The starting design is a 70-residue minibinder modelled against a DUF4158 domain-containing protein from Actinomycetes.

Starting design: QTVIVDMNKILNIKIPPGKSKTYIIPLYKSPGYRFAGMLVSRLEYEYPDYEIIEKIEGDKIIIELKPKKQ

Target: MTSIERTAYPRFKRLITARELHLFFAPTREEAAWAAERMDSDGHQLALLLALKSYQRMGRFPKPDEYPEMVVDFVRRTVELPEGTLPLYEPGRTAERQRTEVRQRVGTKYKQSQARQIAEAAIRKEAASKNRPADLINIALEKVVAAGLELPAFSTLDTMTSTIRTEVNT

Predicted structure:
């Protein structure tokens, strides 16, 4: 089992600078208006904007517990939502609508089977010459991003790598 | 020293310890900033004693690695 920290799988830095917040997590006026048009409450607007900015940066949707408080606070302040507004990460229909809205705005294709096929092919091609699982996962990430696709879950890439390494080494 | 990154080999670059380095990632292809994010994630783990600074200049992302101050 490969630690995500040993790979380039996109994630929040442990120490995020003010420069990084402004570069990657500041909603534009147009993005704020877009969120307000699509969600009826402040909490759902905040969650949608967090999903948007994270998807633009990472090509995946972070889990609710991944968001650093400072990123949430920064987005809330930037779009002038009330202090104390909490992002509402409701599972089910609302979460699916939020993801659909973000994918549509960003234009990244969400083709789960195609992304897996690309990752698998990349790992198989390099498995005999690369003995570190993290290196194989990183190659798969490069190919999926180059194809303009949303990332598979890390556990999917980790399992795929383990299976292929066993097949190639036996 | 400044290195223009080959987009097909971005995640396997090795970095000499103890020196400052600058990487340039072109944005004229749409995934450039996602490639930058992946490189930053890798470098943060491998080089915990370095400060990693991202900048955007025109059509390029600049990634600077500098040894952390004590």
């Amino acid at each position: 089992m490969t630690s995500i920290e040993r790979t380039a799988y996109p994630r929040f830095k442990r120490l995020i600078t003010a420069r990084e917040l402004h570069l990657f997590f500041a909603p534009t006026r147009e993005e704020a208006a877009w969120a307000a048009e699509r969600m009826d409450s402040d909490g759902h607007q905040l969650a949608l904007l967090l999903a948007l900015k994270s998807y633009q940066r990472m090509g995946r949707f972070p889990k609710p517990d991944e968001y650093p408080e400072m990123v949430v606070d920064f987005v809330r302040r930037t779009v002038e939502l009330p202090e104390g507004t909490l992002p509402l990460y409701e599972p089910g229909r609302t979460a699916e609508r939020q993801r659909t809205e973000v994918r549509q705005r960003v234009g990244t294709k969400y083709k789960q089977s195609q992304a897996r096929q690309i990752a698998e092919a990349a790992i198989r091609k390099e498995a005999a010459s690369k003995n570190r699982p993290a290196d194989l996962i990183n190659i798969a990430l490069e190919k999926v991003v180059a194809a303009g696709l949303e990332l598979p879950a890390f556990s999917t890439l980790d399992t795929m790598t383990s299976t292929i390494r066993t097949e190639v080494n036996t | 020293q400044t290195v223009i990154v080959d987009m097909n080999k971005i995640l396997n670059i090795k970095i000499p310890p103890g020196k400052s380095k600058t990487y340039i990632i072109p944005l004229y292809k749409s995934p450039g900033y996602r490639f930058a994010g992946m490189l930053v994630s890798r470098l943060e783990y491998e080089y915990p004693d370095y400060e990693i600074i991202e900048k955007i200049e025109g059509d390029k992302i600049i990634i600077e690695l500098k040894p952390k101050k004590q």

The binder's first helix lies across the target's early loop, around Ala8 to Lys13, and the target helix bearing Glu142 and Val145. A binder loop also meets Glu142, while the binder's third strand rests against target Arg19, Leu23 and Phe24. All structures and effects of sequence changes here are computed, not measured. Each variant alters the parent sequence, meaning the best binder design so far.

## Variant 1

Problem: Binder Tyr33 grazes target Gln56 and Arg57, and binder Glu44 rests on target Lys13. Would Tyr33Trp with Glu44Lys tighten or loosen the predicted grip?

Solution: Loosen it. No reliable pose emerges. Lys44 may repel target Lys13, but the two substitutions cannot be separated.

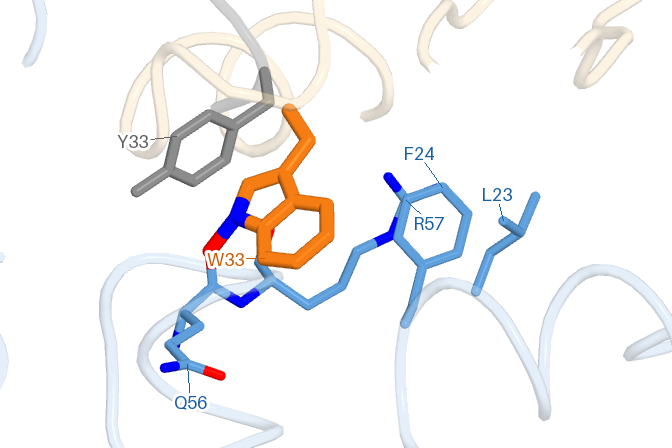
Tyr33Trp, with the old side chain gray, the new one orange, and target Leu23, Phe24, Gln56 and Arg57 blue. Each close-up shows one of several predicted models, with close polar atoms joined by dashes; the discussion ignores those that don't recur across predictions.

## Variant 2

Problem: In the binder, Lys9 grazes target Glu142, Arg34 meets target Gly59, Val145 and Leu149, Met38 packs against target Pro10, Leu141 and Val145, and Ile53 touches target Arg19. True or false: Lys9Tyr, Arg34Met, Met38Asp and Ile53Glu weaken predicted binding.

Solution: True, it weakens. The binder cannot be placed with confidence. One plausible cost is putting charged aspartate on Met38's hydrophobic patch.

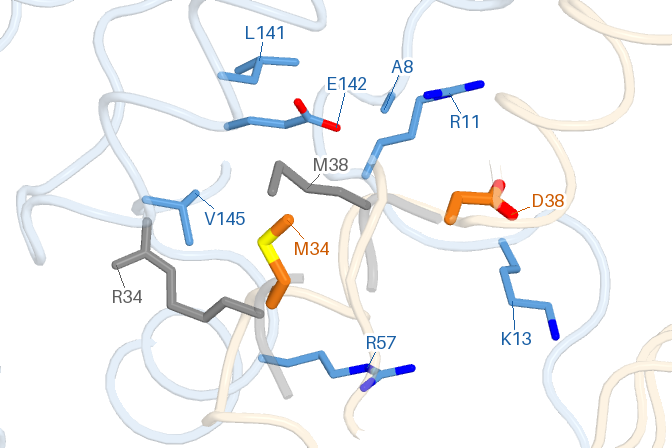
Arg34Met and Met38Asp beside target Ala8, Arg11, Lys13, Arg57, Leu141, Glu142 and Val145.

## Variant 3

Problem: Binder Lys9, Arg34 and Ile53 sit as before, while strand residue Glu54 forms a salt bridge with target Arg57. Judge the Lys9Met, Arg34Lys, Ile53Lys and Glu54Ile variant: does predicted binding drop?

Solution: Yes, it drops. The pose is uncertain, but removing the bridging acid and placing lysine near target Arg19 could both hurt.

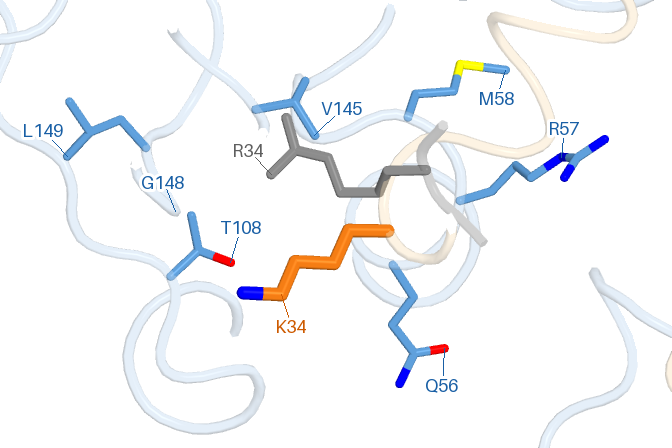
Arg34Lys, overlaid on the parent's pose, near target Arg57, Met58, Val145 and Leu149.

## Variant 4

Problem: Ser41, in the binder's helix, touches target Ala8 and makes a backbone hydrogen bond with target Arg11. Is Ser41Asn predicted to bind worse than the parent sequence?

Solution: No, it is far better, and becomes the parent sequence. Asn41 hydrogen-bonds to target Lys13 and the backbone of target Ala8 and Tyr9. Its longer amide, both donor and acceptor, probably suits this loop's exposed backbone. Binder Glu44 and Glu46 also gain salt bridges with target Lys13 and Arg132, respectively.

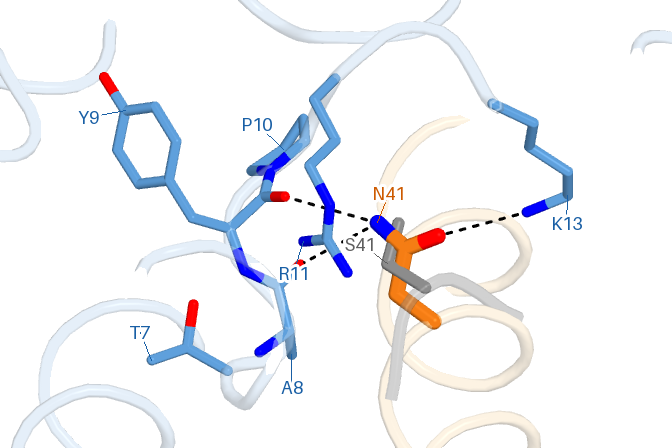
Ser41Asn beside target Ala8, Tyr9, Arg11 and Lys13.

## Variant 5

Problem: Binder loop residue Asn8 skims target Glu142, Lys143 and Ala146. Binder Tyr33 touches target Phe24 and makes a backbone hydrogen bond with target Arg57. Would Asn8Ser with Tyr33Phe tighten or loosen the modelled grip?

Solution: Neither, likely, so the parent sequence stays. Ser8 remains peripheral and Phe33 keeps both contacts, suggesting that the tyrosine hydroxyl adds little.

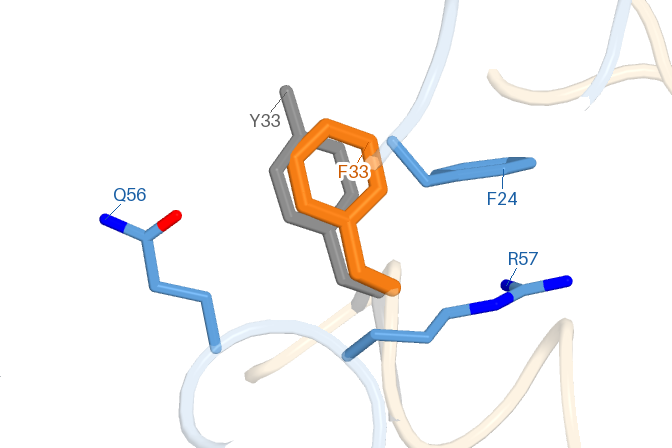
Tyr33Phe beside target Phe24, Gln56 and Arg57.

## Variant 6

Problem: Along the binder's helix, Pro31 grazes target Val145, Arg34 meets target Met58, Gly59, Val145 and Leu149, Gly37 skims target Arg57, and Tyr45 contacts target Arg6, Thr7 and Asn138. True or false: Pro31Arg, Arg34Thr, Gly37Leu and Tyr45Ala weaken predicted binding.

Solution: False, it strengthens, and all four carry forward. Thr34 hydrogen-bonds to the backbone of target Arg57 and Gly59, while Leu37 nestles against target Pro10, Arg57 and Met58. Arg31 rests on target Val145, and Ala45 has no steady contact. Leucine plausibly fills space that glycine left empty, though this variant cannot apportion credit.

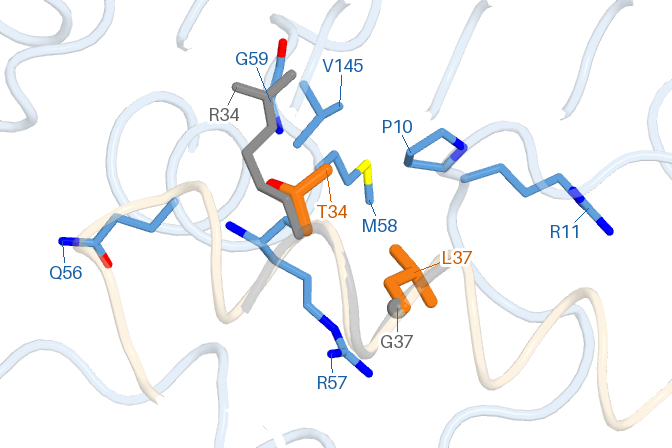
Arg34Thr and Gly37Leu among target Pro10, Arg57, Met58, Gly59 and Val145.

## Variant 7

Problem: Binder Thr34 bonds to the target backbone at Arg57 and Gly59. Judge the Thr34Arg variant: does computed binding drop?

Solution: Yes, it drops sharply. Arg34 touches target Met58, Gly59 and Val145 and hydrogen-bonds to target Thr108, but threonine's backbone bonds disappear, as does binder Tyr33's bond with target Arg57. This lone reversal suggests that a short hydroxyl side chain fits here much better than a long, charged one.

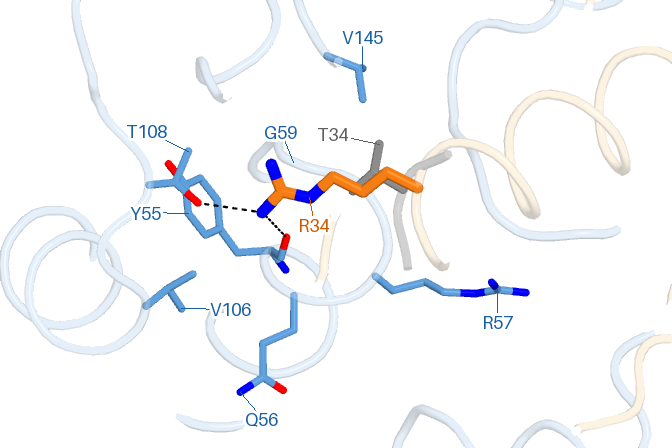
Thr34Arg near target Arg57, Gly59, Thr108 and Val145.

## Variant 8

Problem: In the binder, Val5 has no steady contact, Asn8 skims target Ile139 and Glu142, Asn41 bonds to the target backbone at Ala8 and Tyr9, and Ile53 touches target Arg19. Is the Val5Ala, Asn8Tyr, Asn41Glu and Ile53Leu variant predicted to bind worse than its parent?

Solution: Yes, it is worse. Glu41 gains a salt bridge with target Arg11 but loses the backbone bonds, perhaps because its side chain lacks a donor. Tyr8 reaches target Lys130 and Ile139, while Ala5 and Leu53 make only glancing contact. Any of these may contribute.

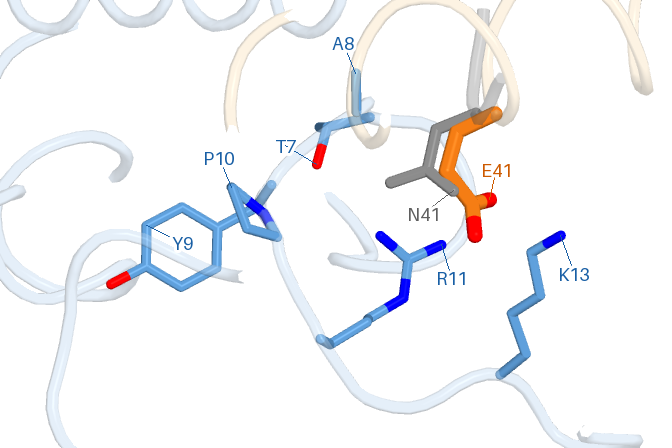
Asn41Glu beside target Ala8, Tyr9 and Arg11.

## Variant 9

Problem: Binder Ala45 makes no lasting contact with the target. Would Ala45Tyr tighten or loosen the predicted grip?

Solution: Neither, likely, so alanine stays. Tyr45 leans on target Arg6, apparently an edge contact of little value.

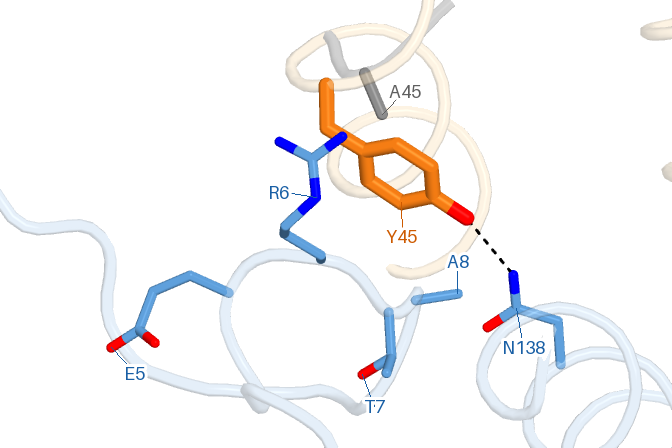
Ala45Tyr near target Glu5, Arg6, Thr7 and Asn138.

## Variant 10

Problem: Binder Glu44 and Glu54 form salt bridges with target Lys13 and Arg57, respectively. True or false: Glu44Trp with Glu54Asn weakens modelled binding.

Solution: True, it weakens. The pose shifts, with Trp44 against target Arg14 and Asn54 hydrogen-bonded to target Lys13. These neutral contacts probably fail to replace the lost charge pairs.

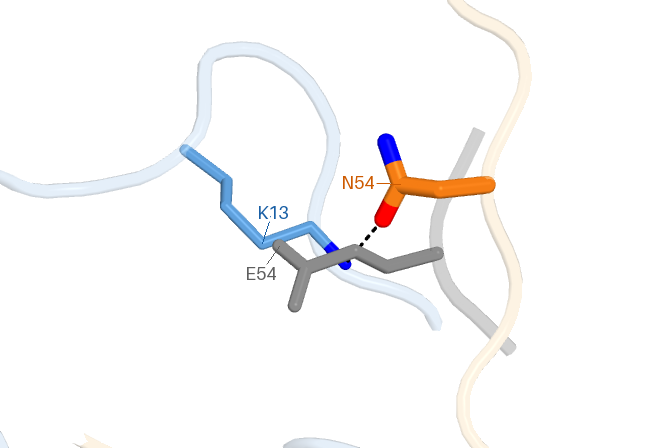
Glu54Asn near target Lys13, with the old binder overlaid on the new pose.

## Variant 11

Problem: Binder Leu37 packs against target Pro10, Arg57 and Met58, and its helix neighbour Val40 grazes target Lys13. Judge the Leu37Val and Val40Ala variant: does predicted binding drop?

Solution: Yes, it drops. Val37 no longer reaches target Met58, Ala40 has no steady contact, and binder Tyr33 loses its backbone bond with target Arg57. The shorter side chains likely leave the interface underfilled.

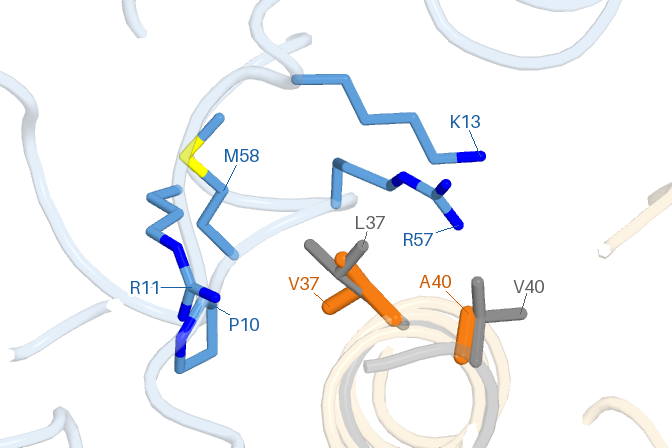
Leu37Val and Val40Ala beside target Pro10, Lys13, Arg57 and Met58.

## Variant 12

Problem: Binder loop residue Met7 touches target Glu142, and binder Phe35 lies on target Val145 and Ala146. Is Met7Phe with Phe35Tyr expected to bind worse than the parent sequence?

Solution: Yes, it is worse. Phe7 only brushes the target, while Tyr35 hydrogen-bonds to the backbone of target Ala146. The cost may lie elsewhere: binder Asn41 trades its bonds with target Ala8 and Tyr9 for the backbone of target Arg11, and binder Arg42 loses a salt bridge with target Glu142.

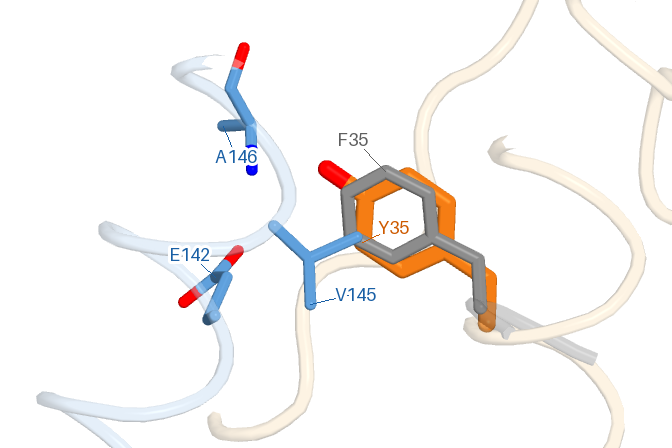
Phe35Tyr beside target Glu142, Val145 and Ala146.

## Variant 13

Problem: In the binder, Arg31 and Phe35 touch target Val145, Tyr33 meets target Phe24 and Arg57, and Glu44 pairs with target Lys13. Would Arg31Lys, Tyr33Trp, Phe35Asp and Glu44Asp tighten or loosen the computed grip?

Solution: Loosen it. Lys31 and Trp33 retain their predecessors' contacts, but Asp35 scarcely reaches target Val145 and Asp44 loses the salt bridge. The aspartates are the likelier causes, one too polar for its patch and the other too short.

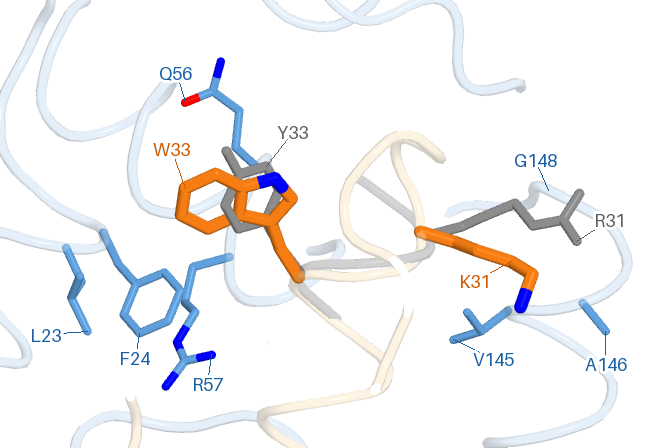
Tyr33Trp and Arg31Lys with target Phe24, Gln56, Arg57 and Val145.

## Variant 14

Problem: Binder Asn8 skims target Ile139 and Glu142, binder Tyr33 and Glu54 both engage target Phe24 and Arg57, and Ile61, on the binder's fourth strand, grazes the same Phe24. True or false: Asn8His, Tyr33Ile, Glu54Leu and Ile61Val weaken predicted binding.

Solution: True, it weakens. His8 stays peripheral and Val61 loses touch. Ile33 and Leu54 still meet target Phe24, but their predecessors' hydrogen bond and salt bridge with target Arg57 are gone. Hydrophobic contact alone seems a poor replacement.

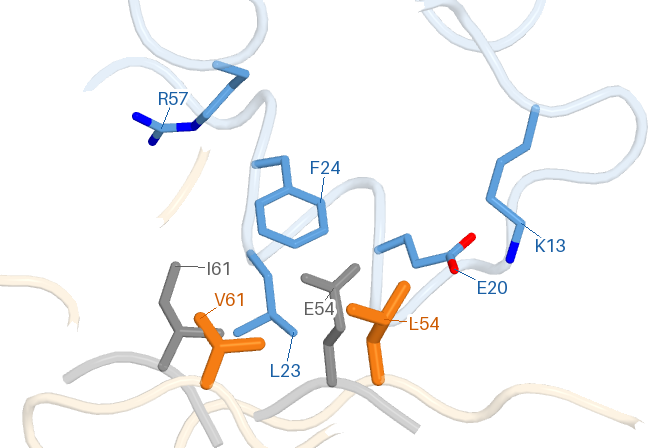
Glu54Leu and Ile61Val near target Glu20, Phe24 and Arg57.

## Variant 15

Problem: Binder loop residue Ile10 now has no steady contact, and binder strand residue Ile56 rests on target Leu23. Judge the Ile10Pro and Ile56Met variant: does modelled binding drop?

Solution: No, it climbs, and both substitutions carry forward. Their own contacts do not explain this: Pro10 remains unengaged and Met56 only brushes target Leu23 and Phe24. Elsewhere, binder Thr34 gains a backbone-to-backbone bond with target Arg57, and binder Met7 moves onto target Ala146. Proline might stiffen the loop, but neither substitution is tested alone.

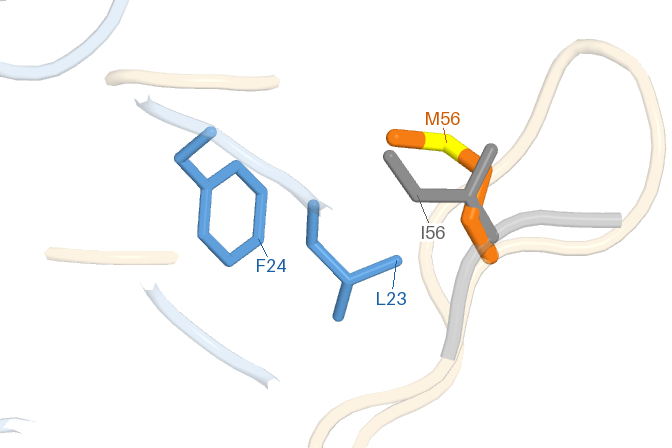
Ile56Met beside target Leu23 and Phe24.

## Variant 16

Problem: In the binder, Arg31 contacts target Val145, Ala146 and Gly148, Leu37 packs against target Pro10, Arg57 and Met58, and Tyr33 and Glu54 engage target Phe24 and Arg57. Is the Arg31Asp, Tyr33Asp, Leu37Glu and Glu54Phe variant predicted to bind worse than its parent?

Solution: Yes, it is far worse, with no dependable pose. Acids probably suit these largely nonpolar contacts poorly, and Phe54 cannot form the salt bridge.

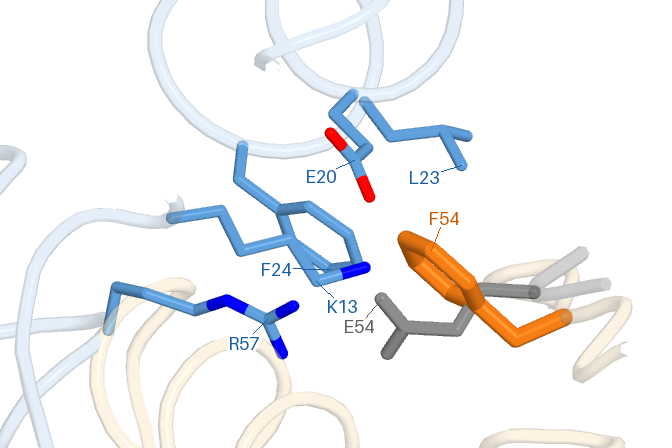
Glu54Phe, overlaid on the parent's pose, near target Glu20, Phe24 and Arg57.

## Variant 17

Problem: Binder Phe35 now rests on target Glu142. Would Phe35Trp tighten or loosen the predicted grip?

Solution: Neither, likely, so phenylalanine stays. Trp35 touches target Glu142 and Val145, suggesting room for a larger ring but little reward for it.

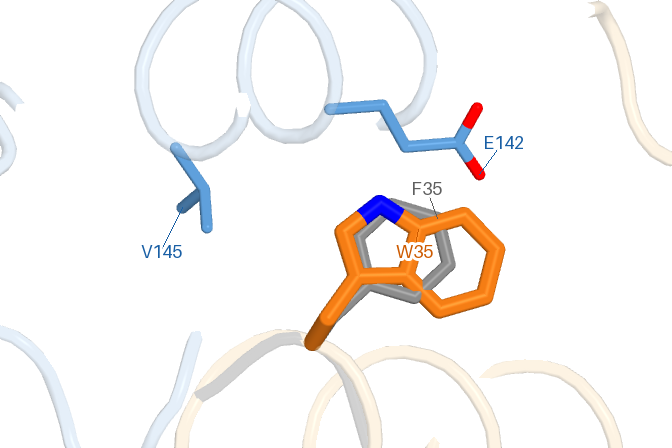
Phe35Trp beside target Glu142 and Val145.

## What the predictions favor

The best design is variant 15, predicted to bind far better than the start. It carries Ile10Pro, Pro31Arg, Arg34Thr, Gly37Leu, Ser41Asn, Tyr45Ala and Ile56Met.

Final design: QTVIVDMNKPLNIKIPPGKSKTYIIPLYKSRGYTFALMLVNRLEAEYPDYEIIEKMEGDKIIIELKPKKQ

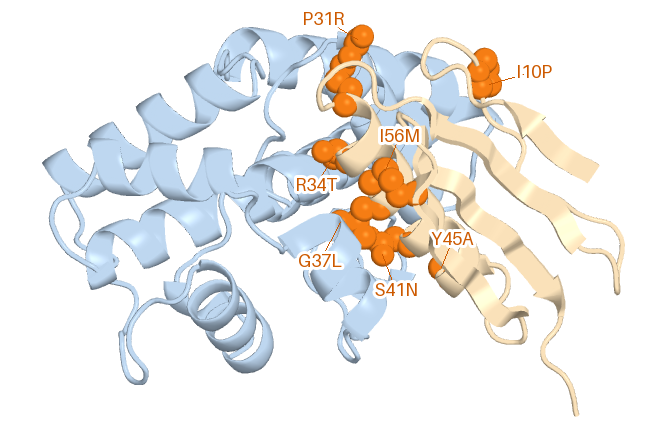
The final complex, with the target pale blue, the binder pale orange, and side chains that differ from the start as orange spheres.

The predictions most clearly favor compact, neutral side chains that hydrogen-bond to the target's backbone: binder Asn41 at target Ala8 and Tyr9, and binder Thr34 at target Arg57 and Gly59. A single substitution with a large effect supports each.

Combined substitutions suggest the rest. Binder Leu37 and Met38 supply long hydrophobic side chains for the surface formed by target Pro10, Met58, Leu141 and Val145. Binder Glu44 and Glu54 supply acids that reach target Lys13 and Arg57. Aromatic rings suit binder positions 33 and 35, although the variant containing Tyr35 fares worse, and position 45 accepts alanine or tyrosine.

The predictions argue against arginine at binder position 34 and, less directly, against acids at 35, 37, 38 or 41, a shorter side chain at 37, and giving up the glutamates at 44 and 54.